# Editing an antibody Fv against an IclR-type helix-turn-helix protein

How does an antibody grip a surface where oily and charged side chains sit side by side? This site, on an HTH iclR-type domain-containing protein from Desulfobacterales, mixes leucine, isoleucine, valine and methionine with arginine, lysine and exposed backbone. A binder has to cover the nonpolar parts while leaving the polar groups either a partner or access to water.

Target sequence: MDIVSTDRPKMFFRKVTPADSSEIRLNADMIRLLMVIDENKDLLQISNEVGMDTSMLNQILPKLLELKLIEPVKKKNRFLSKKFLEDLRLNLSQAIGPMAQIVIEDTVAEMELKMSEIPGRQAAELISNIAREVPEENNQIEFKKTMIEIMKKNRL

Starting design: VH: QVQLQESGPGLVKPSETLSLTCTVSGFSINHGLWSWIRQPPGKGLEWIGYILVGIAENFHSPLKSRVTISVDTSKNQFSLKLSSVTAADTAVYYCAKHSLKNPPGGPAHIVIGYWGQGTLVTVSS VL: DIQMTQSPSSLSASVGDRVTITCRASENIYNELAWYQQKQGKAPKLLLYAADSLEDGVPSRFSGSGSGTDYTLTISSLQPEDFATYFCQHYGSDSWTFGQGTKLEIK

The two are predicted to dock like this:
């Protein structure tokens, strides 16, 4: 199975310091990838920054993994914080008024989640589901845009 | 903005070790590809070696046995040591940062985007 | 390693002239070539990359062309500030080489 696929969750990698770097020989494609790989960049960002398509990434990334110069990073699943949920409520209130908390609670319940235990990985799904309840298109767009920025600041 | 500055002794005796330090500002040394390049007076450029900090390094083959590049991440510096110098090692020495450039419709190219001002090192008795 | 041979080694030209400098690689380098300008007493400065792509801030009188083993830097109308030494550089591997340089003197 290819490392890079549209059917997979976003994947992240970090660089790994080898025990003796002087024994490792790299080609130019490996150097280009190592210049951009960062644990905060998914494979699409990496692809765009180095100008390599999916086929080329699938040729080179396994070689870097085999050399133990990179390793996968799993983003730890954490629950959304009280601060994130308060930010969500405040921004939704600007779009739909005082019913914001009810809409959030109903959406969370429909997703079969507890308010205190909403997985961070489901933040985007939660925002998308809530946004469908914003009837005015401009307000919906602004709500999504604002929440995407808040998610980025919180590393979600 | 990225800036690089070389420092070190301008005079080195034959058979001793040439030692230079590049101080980098405006960019973390941990996230770049860094080189040393030299130019004998009135002559062309010669790449000495690169370091990809914590990952890999390579050196110009004729110099490889005499060259070490090292890093001090707390000072944001990388250094060159060239052992057993002779008069042939007299040159202006540059440190440099590589950059990726994406031409239209093509893959990224590794170029030298930033150079230090250069420092002359003379090997003389 | 790939050898880079520049010609001419030096040349003199007048303001307004069209100037051509060539760089030949010992094997196909697939347009993985940059051009640098170095003025007297200064560090080199990137002019072109990918054989024909102009670096930001470089005047449009500079252009590059070529493919395979043969590459050319052209200055379409020479200016007094173009007095310098020009270097090509190959960067397609983890060992990089420069041409020996072309010194451009303005009459």
């Amino acid at each position: 199975m290819d490392i890079v696929s549209t059917d997979r969750p976003k994947m992240f990698f970090r660089k790994v310091t080898p025990a003796d770097s002087s024994e490792i020989r790299l080609n130019a494609d490996m150097i280009r990838l190592l210049m951009v790989i960062d644990e905060n960049k998914d494979l699409l960002q990496i692809s765009n920054e180095v100008g390599m398509d999916t086929s080329m990434l699938n040729q080179i990334l396994p070689k870097l993994l085999e050399l133990k110069l990179i390793e996968p990073v799993k983003k730890k699943n954490r629950f959304l914080s009280k601060k994130f949920l308060e930010d969500l409520r405040l921004n939704l209130s600007q779009a739909i008024g005082p019913m914001a908390q009810i809409v959030i609670e109903d959406t969370v319940a429909e997703m079969e989640l507890k308010m205190s235990e909403i997985p961070g990985r489901q933040a985007a799904e939660l925002i998308s589901n809530i946004a469908r309840e914003v009837p005015e298109e401009n307000n919906q767009i602004e709500f999504k845009k604002t929440m995407i920025e808040i998610m980025k600041k919180n590393r979600l | 903005q990225v800036q690089l500055q070389e420092s070190g002794p301008g005079l080195v005796k034959p058979s001793e070790t040439l030692s230079l330090t590049c101080t980098v500002s405006g960019f973390s040394i941990n996230h770049g590809l860094w080189s040393w390049i030299r130019q004998p007076p009135g002559k062309g450029l010669e790449w000495i070696g690169y370091i990809l900090v914590g990952i890999a390094e390579n050196f110009h083959s004729p110099l490889k046995s005499r060259v070490t590049i090292s890093v001090d991440t707390s000072k944001n510096q990388f250094s060159l040591k060239l052992s057993s110098v002779t008069a042939a090692d007299t040159a202006v020495y540059y440190c440099a940062k590589h950059s990726l450039k994406n031409p239209p419709g093509g893959p990224a190219h590794i170029v030298i985007g930033y150079w230090g001002q250069g420092t002359l090192v003379t090997v003389s008795s | 390693d790939i050898q880079m041979t520049q010609s001419p080694s030096s040349l003199s030209a007048s303001v307004g002239d069209r100037v051509t400098i060539t760089c030949r690689a010992s094997e196909n380098i697939y347009n993985e070539l940059a051009w640098y300008q170095q003025k007297q007493g200064k560090a080199p400065k990137l002019l072109l990359y990918a054989a024909d792509s102009l670096e930001d801030g470089v005047p449009s009188r500079f252009s590059g062309s070529g493919s395979g083993t043969d590459y050319t830097l052209t200055i379409s109308s020479l200016q007094p500030e173009d007095f310098a030494t020009y270097f090509c550089q190959h960067y397609g591997s983890d060992s990089w080489t420069f041409g020996q340089g072309t010194k451009l003197e303005i009459k």

Every structure and binding effect described here was computed, not measured. Numbering runs sequentially along each chain; binder residues carry VH or VL, and all others belong to the target.

In the starting model, VH L33, VH Y50, VH L52, VH L100 and VH I110 gathered around the target helix bearing I31, R32, L34 and M35. VL E32 formed a salt bridge with R32, while VH G54, VH N102 and VH A108 supplied hydrogen bonds. Each candidate was made from, and compared with, the working design, meaning the best one so far.

1. VH N30→F ranked about level with the start. This CDR-H1 position only grazed target K15, whether it held a small amide or an aromatic ring. The added hydrophobic surface apparently found nothing to cover, and the edit was set aside.

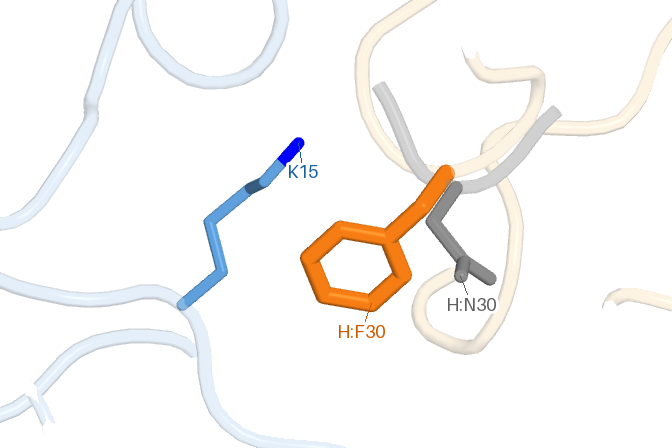
VH N30→F beside target K15, with the old side chain in gray, the new one in orange and the target in blue. Here and below, any dashes link polar atoms that lie close in one sampled model; a bond that most other predictions lack is treated as absent in the text.

2. VH A108→M was strongly disfavored by the calculation and was dropped. The CDR-H3 alanine had rested against target V50, its backbone hydrogen-bonded to R32 and to the backbone of V50. With methionine, the complex could not be modelled reliably, so its contacts are unknown. A long side chain may not fit where the two backbones approach so closely.

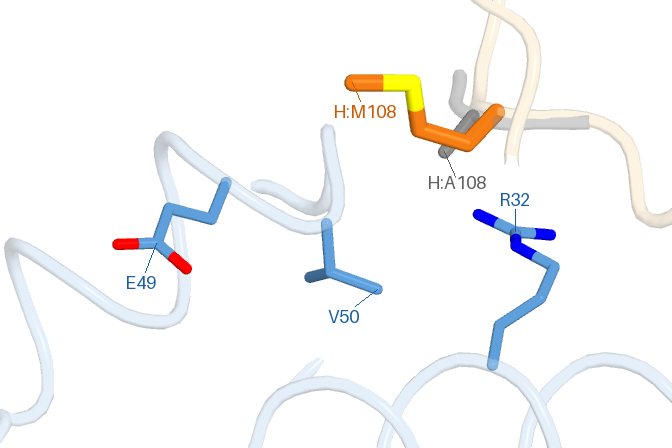
VH A108→M with target R32, E49 and V50.

3. VH P107→I was predicted to strengthen binding. Proline at this CDR-H3 position had only brushed target V50 and G51, whereas isoleucine settled against R32, M52 and M56. Its branched hydrocarbon probably suited the flexible methionines and the nonpolar stem of the arginine. The edit entered the working design.

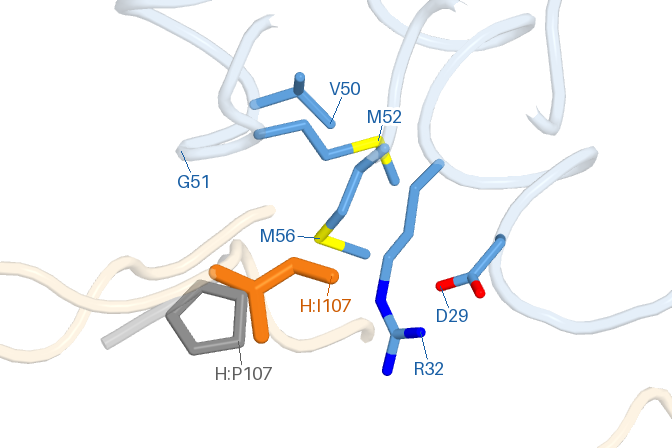
VH P107→I among target D29, R32, V50, G51, M52 and M56.

4. VH I107→A ranked worse. Alanine gave up the contacts with target R32, M52 and M56 and, like the earlier proline, merely skimmed V50 and G51. A new salt bridge between VL D94 and target R25 did not make up the difference. This suggested that isoleucine had helped through its reach, beyond any effect of removing proline, and it stayed.

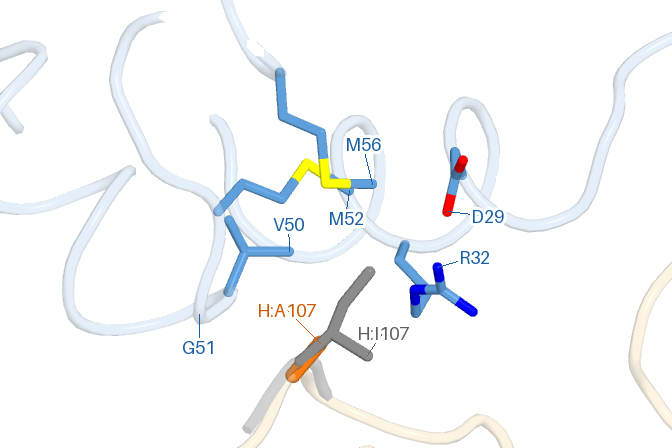
VH I107→A among target D29, R32, V50, G51, M52 and M56.

5. VL S93→N left predicted binding essentially unchanged. Both polar side chains made only glancing contact with target A28 from CDR-L3. The salt bridge between VL D94 and target R25 appeared again, with no evident benefit, and serine was kept.

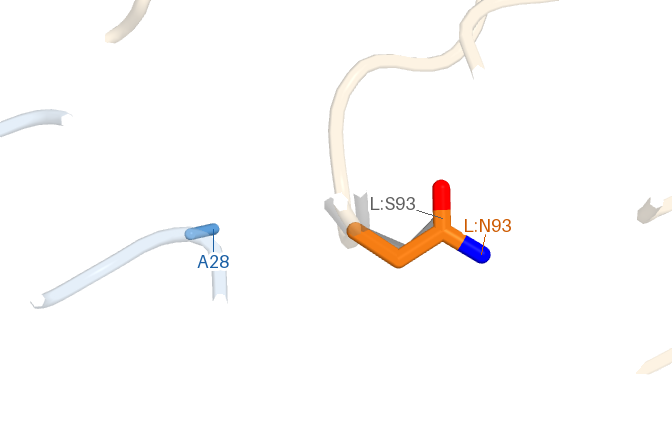
VL S93→N beside target A28.

6. VL Y91→F was expected to enhance affinity. The CDR-L3 tyrosine had scarcely met target A28, but phenylalanine lay against I31. Nearby, VL S93 gained a contact with N27 and a hydrogen bond to the backbone of A28, while VH I55 lost its contact with L34. Removing the hydroxyl plausibly let the ring sit more comfortably on nonpolar surface and helped the loop settle. The working design now carried VH P107→I + VL Y91→F.

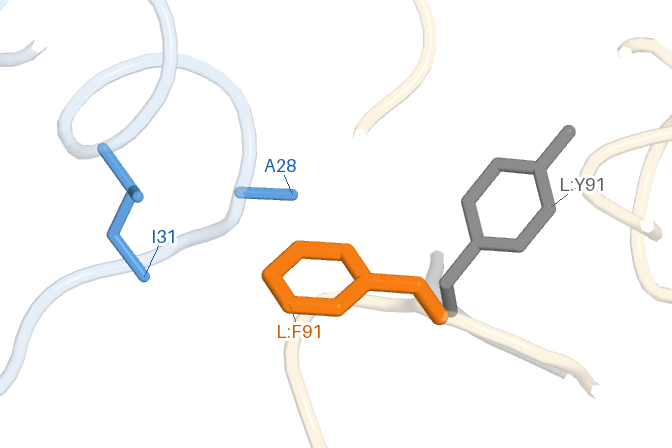
VL Y91→F with target A28 and I31.

7. VH I55→L was neither superior nor inferior by the score. In the working design's model, this CDR-H2 isoleucine leaned on target L69; leucine met K15 and L34 instead. The two isomers seemed to trade one set of contacts for another of similar worth, so isoleucine remained.

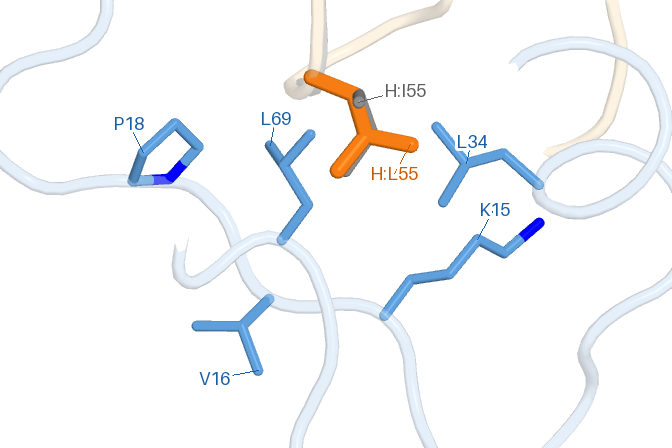
VH I55→L, with the old binder laid onto the new pose, near target K15, V16, P18, L34 and L69.

8. VH N102→L made little difference to the ranking and was not adopted. The CDR-H3 asparagine had hydrogen-bonded to the backbone of target E49. Leucine, whose side chain cannot do so, sat loosely beside N48 through G51, and VH I107 lost touch with M52. These losses did not explain the level result, though they suggested that neither contact was essential.

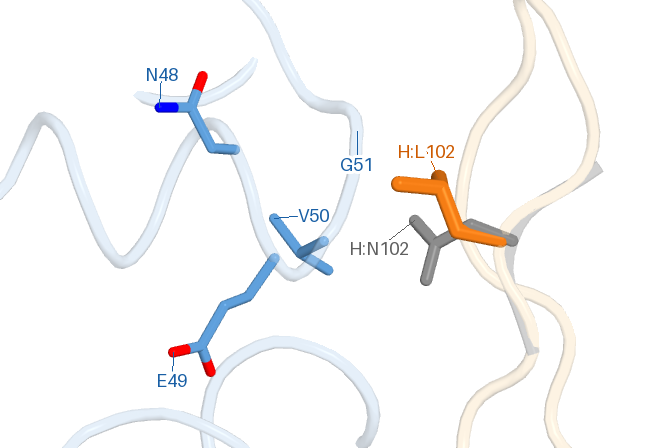
VH N102→L alongside target N48, E49, V50 and G51.

9. The calculation was indifferent to VH W34→L. Neither residue at this CDR-H1 position made lasting contact with the target. VH H31 and VH I55 both picked up contacts with target K15, but these brought no clear gain, and tryptophan was retained.

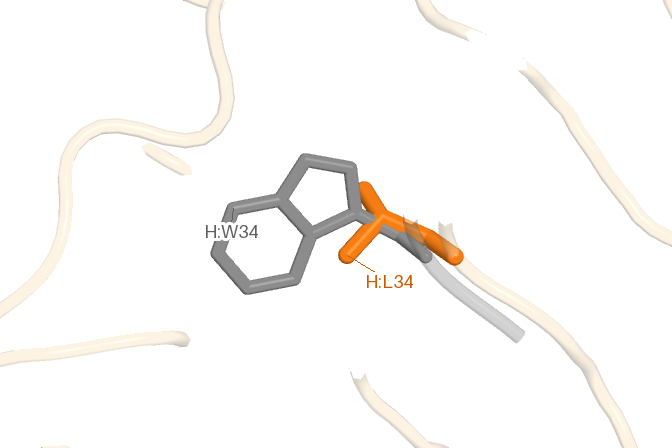
VH W34→L, with no target residue close enough to be drawn.

10. VH A108→G ranked on a par with the working design. Glycine lost alanine's nonpolar contact with target V50 but preserved the backbone hydrogen bonds to R32 and V50. The methyl group therefore looked dispensable, with the backbone probably doing most of the work. Alanine stayed in place.

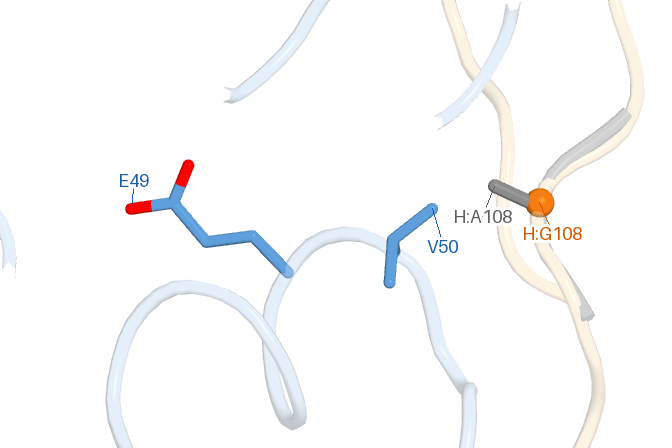
VH A108→G with target E49 and V50.

11. VH G54→Y was expected to leave affinity much as it was. The backbone hydrogen bond from CDR-H2 to target T17 survived, and the new side chain rested on that same threonine. VH I55 also gained a contact with K15. There was evidently room for a ring but little reward for it, and the edit was not kept.

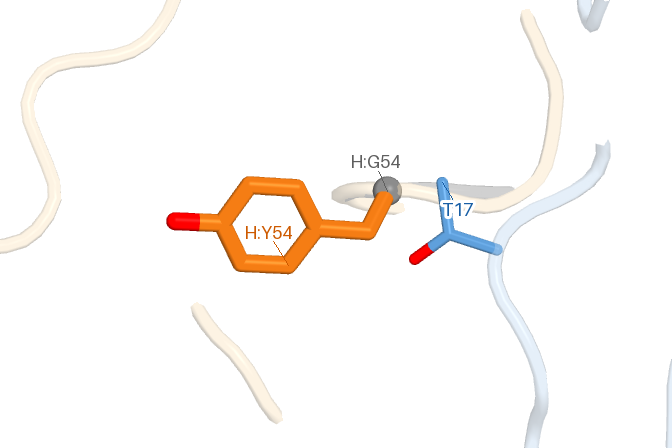
VH G54→Y beside target T17.

12. VH L52→G was predicted to weaken binding greatly. Leucine had pressed against target L34, whereas glycine had no stable contact. The losses spread through CDR-H2: VH Y50 left I31, VH A56 left L26, and VH G54 lost its hydrogen bond to T17. New contacts from VH I55 to L34 and M35 did not compensate. Leucine likely both covered hydrophobic surface and held the loop in position, so it was retained.

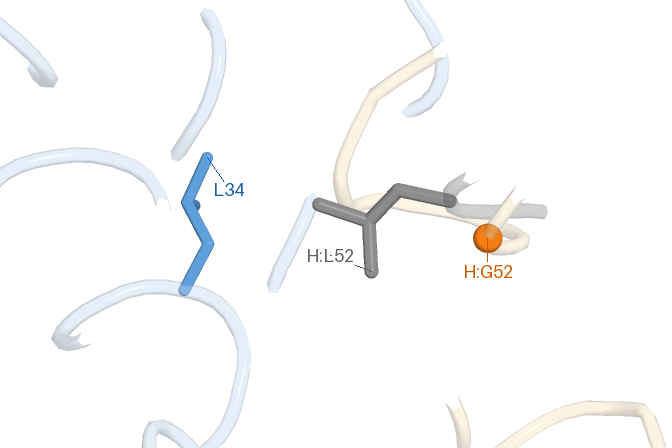
VH L52→G beside target L34.

13. VH G54→N came out about even by the score. Like tyrosine, asparagine kept the backbone hydrogen bond to target T17 and added side-chain contact there. Three very different residues had now fared alike, which pointed to a position largely insensitive to its side chain. Glycine remained.

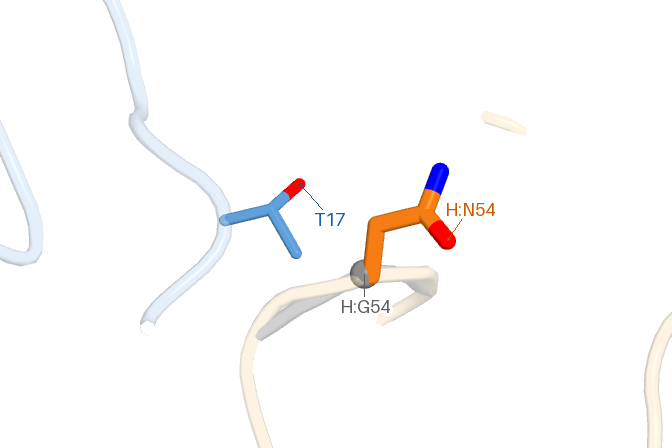
VH G54→N beside target T17.

14. VH A108→I was inferior by the score and was rejected. Isoleucine kept the backbone hydrogen bonds and lay against target R32 as well as V50. Elsewhere, VH I55 reached K15, VL F91 reached A28 and VL D94 reached L26. However, VH N102 lost its hydrogen bond to E49, and VL S93 lost its hold on N27 and A28. Taken with the methionine and glycine results, this suggested that bulk here disturbed the fit of the wider interface.

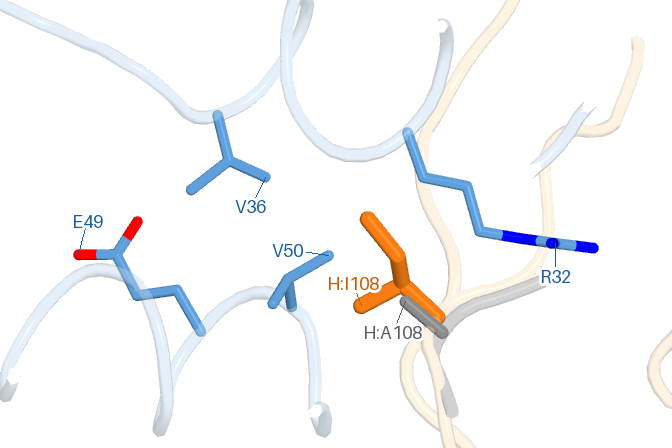
VH A108→I with target R32, V36, E49 and V50.

The best design was VH P107→I + VL Y91→F. It ranked far better than the start, and its interface was predicted with moderate confidence.

Final design: VH: QVQLQESGPGLVKPSETLSLTCTVSGFSINHGLWSWIRQPPGKGLEWIGYILVGIAENFHSPLKSRVTISVDTSKNQFSLKLSSVTAADTAVYYCAKHSLKNPPGGIAHIVIGYWGQGTLVTVSS VL: DIQMTQSPSSLSASVGDRVTITCRASENIYNELAWYQQKQGKAPKLLLYAADSLEDGVPSRFSGSGSGTDYTLTISSLQPEDFATYFCQHFGSDSWTFGQGTKLEIK

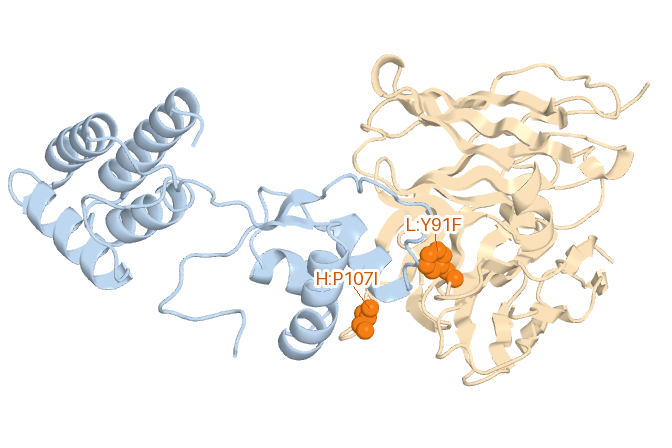
The whole final complex, with the target in pale blue, the binder in pale orange and the side chains that differ from the start as orange spheres.

The predictions favored a binder that covered the target's helical patch with well-placed nonpolar side chains. That meant leucine at VH 52 against L34, a hydrophobic residue with isoleucine's reach at VH 107 against R32, M52 and M56, and phenylalanine over tyrosine at VL 91 against I31. VH L33, VH Y50, VH L100 and VH I110 completed the cover and VL E32 paired with R32, though none of these was tested by an edit.

They also favored a small residue, alanine or glycine, at VH 108, where the backbone bonded to R32 and V50. VH 54 likewise bonded through its backbone, but tolerated larger side chains. The changes to avoid were adding bulk at VH 108 and trimming the side chains at VH 52 or VH 107, while extra contacts around K15 and T17 brought no predicted advantage.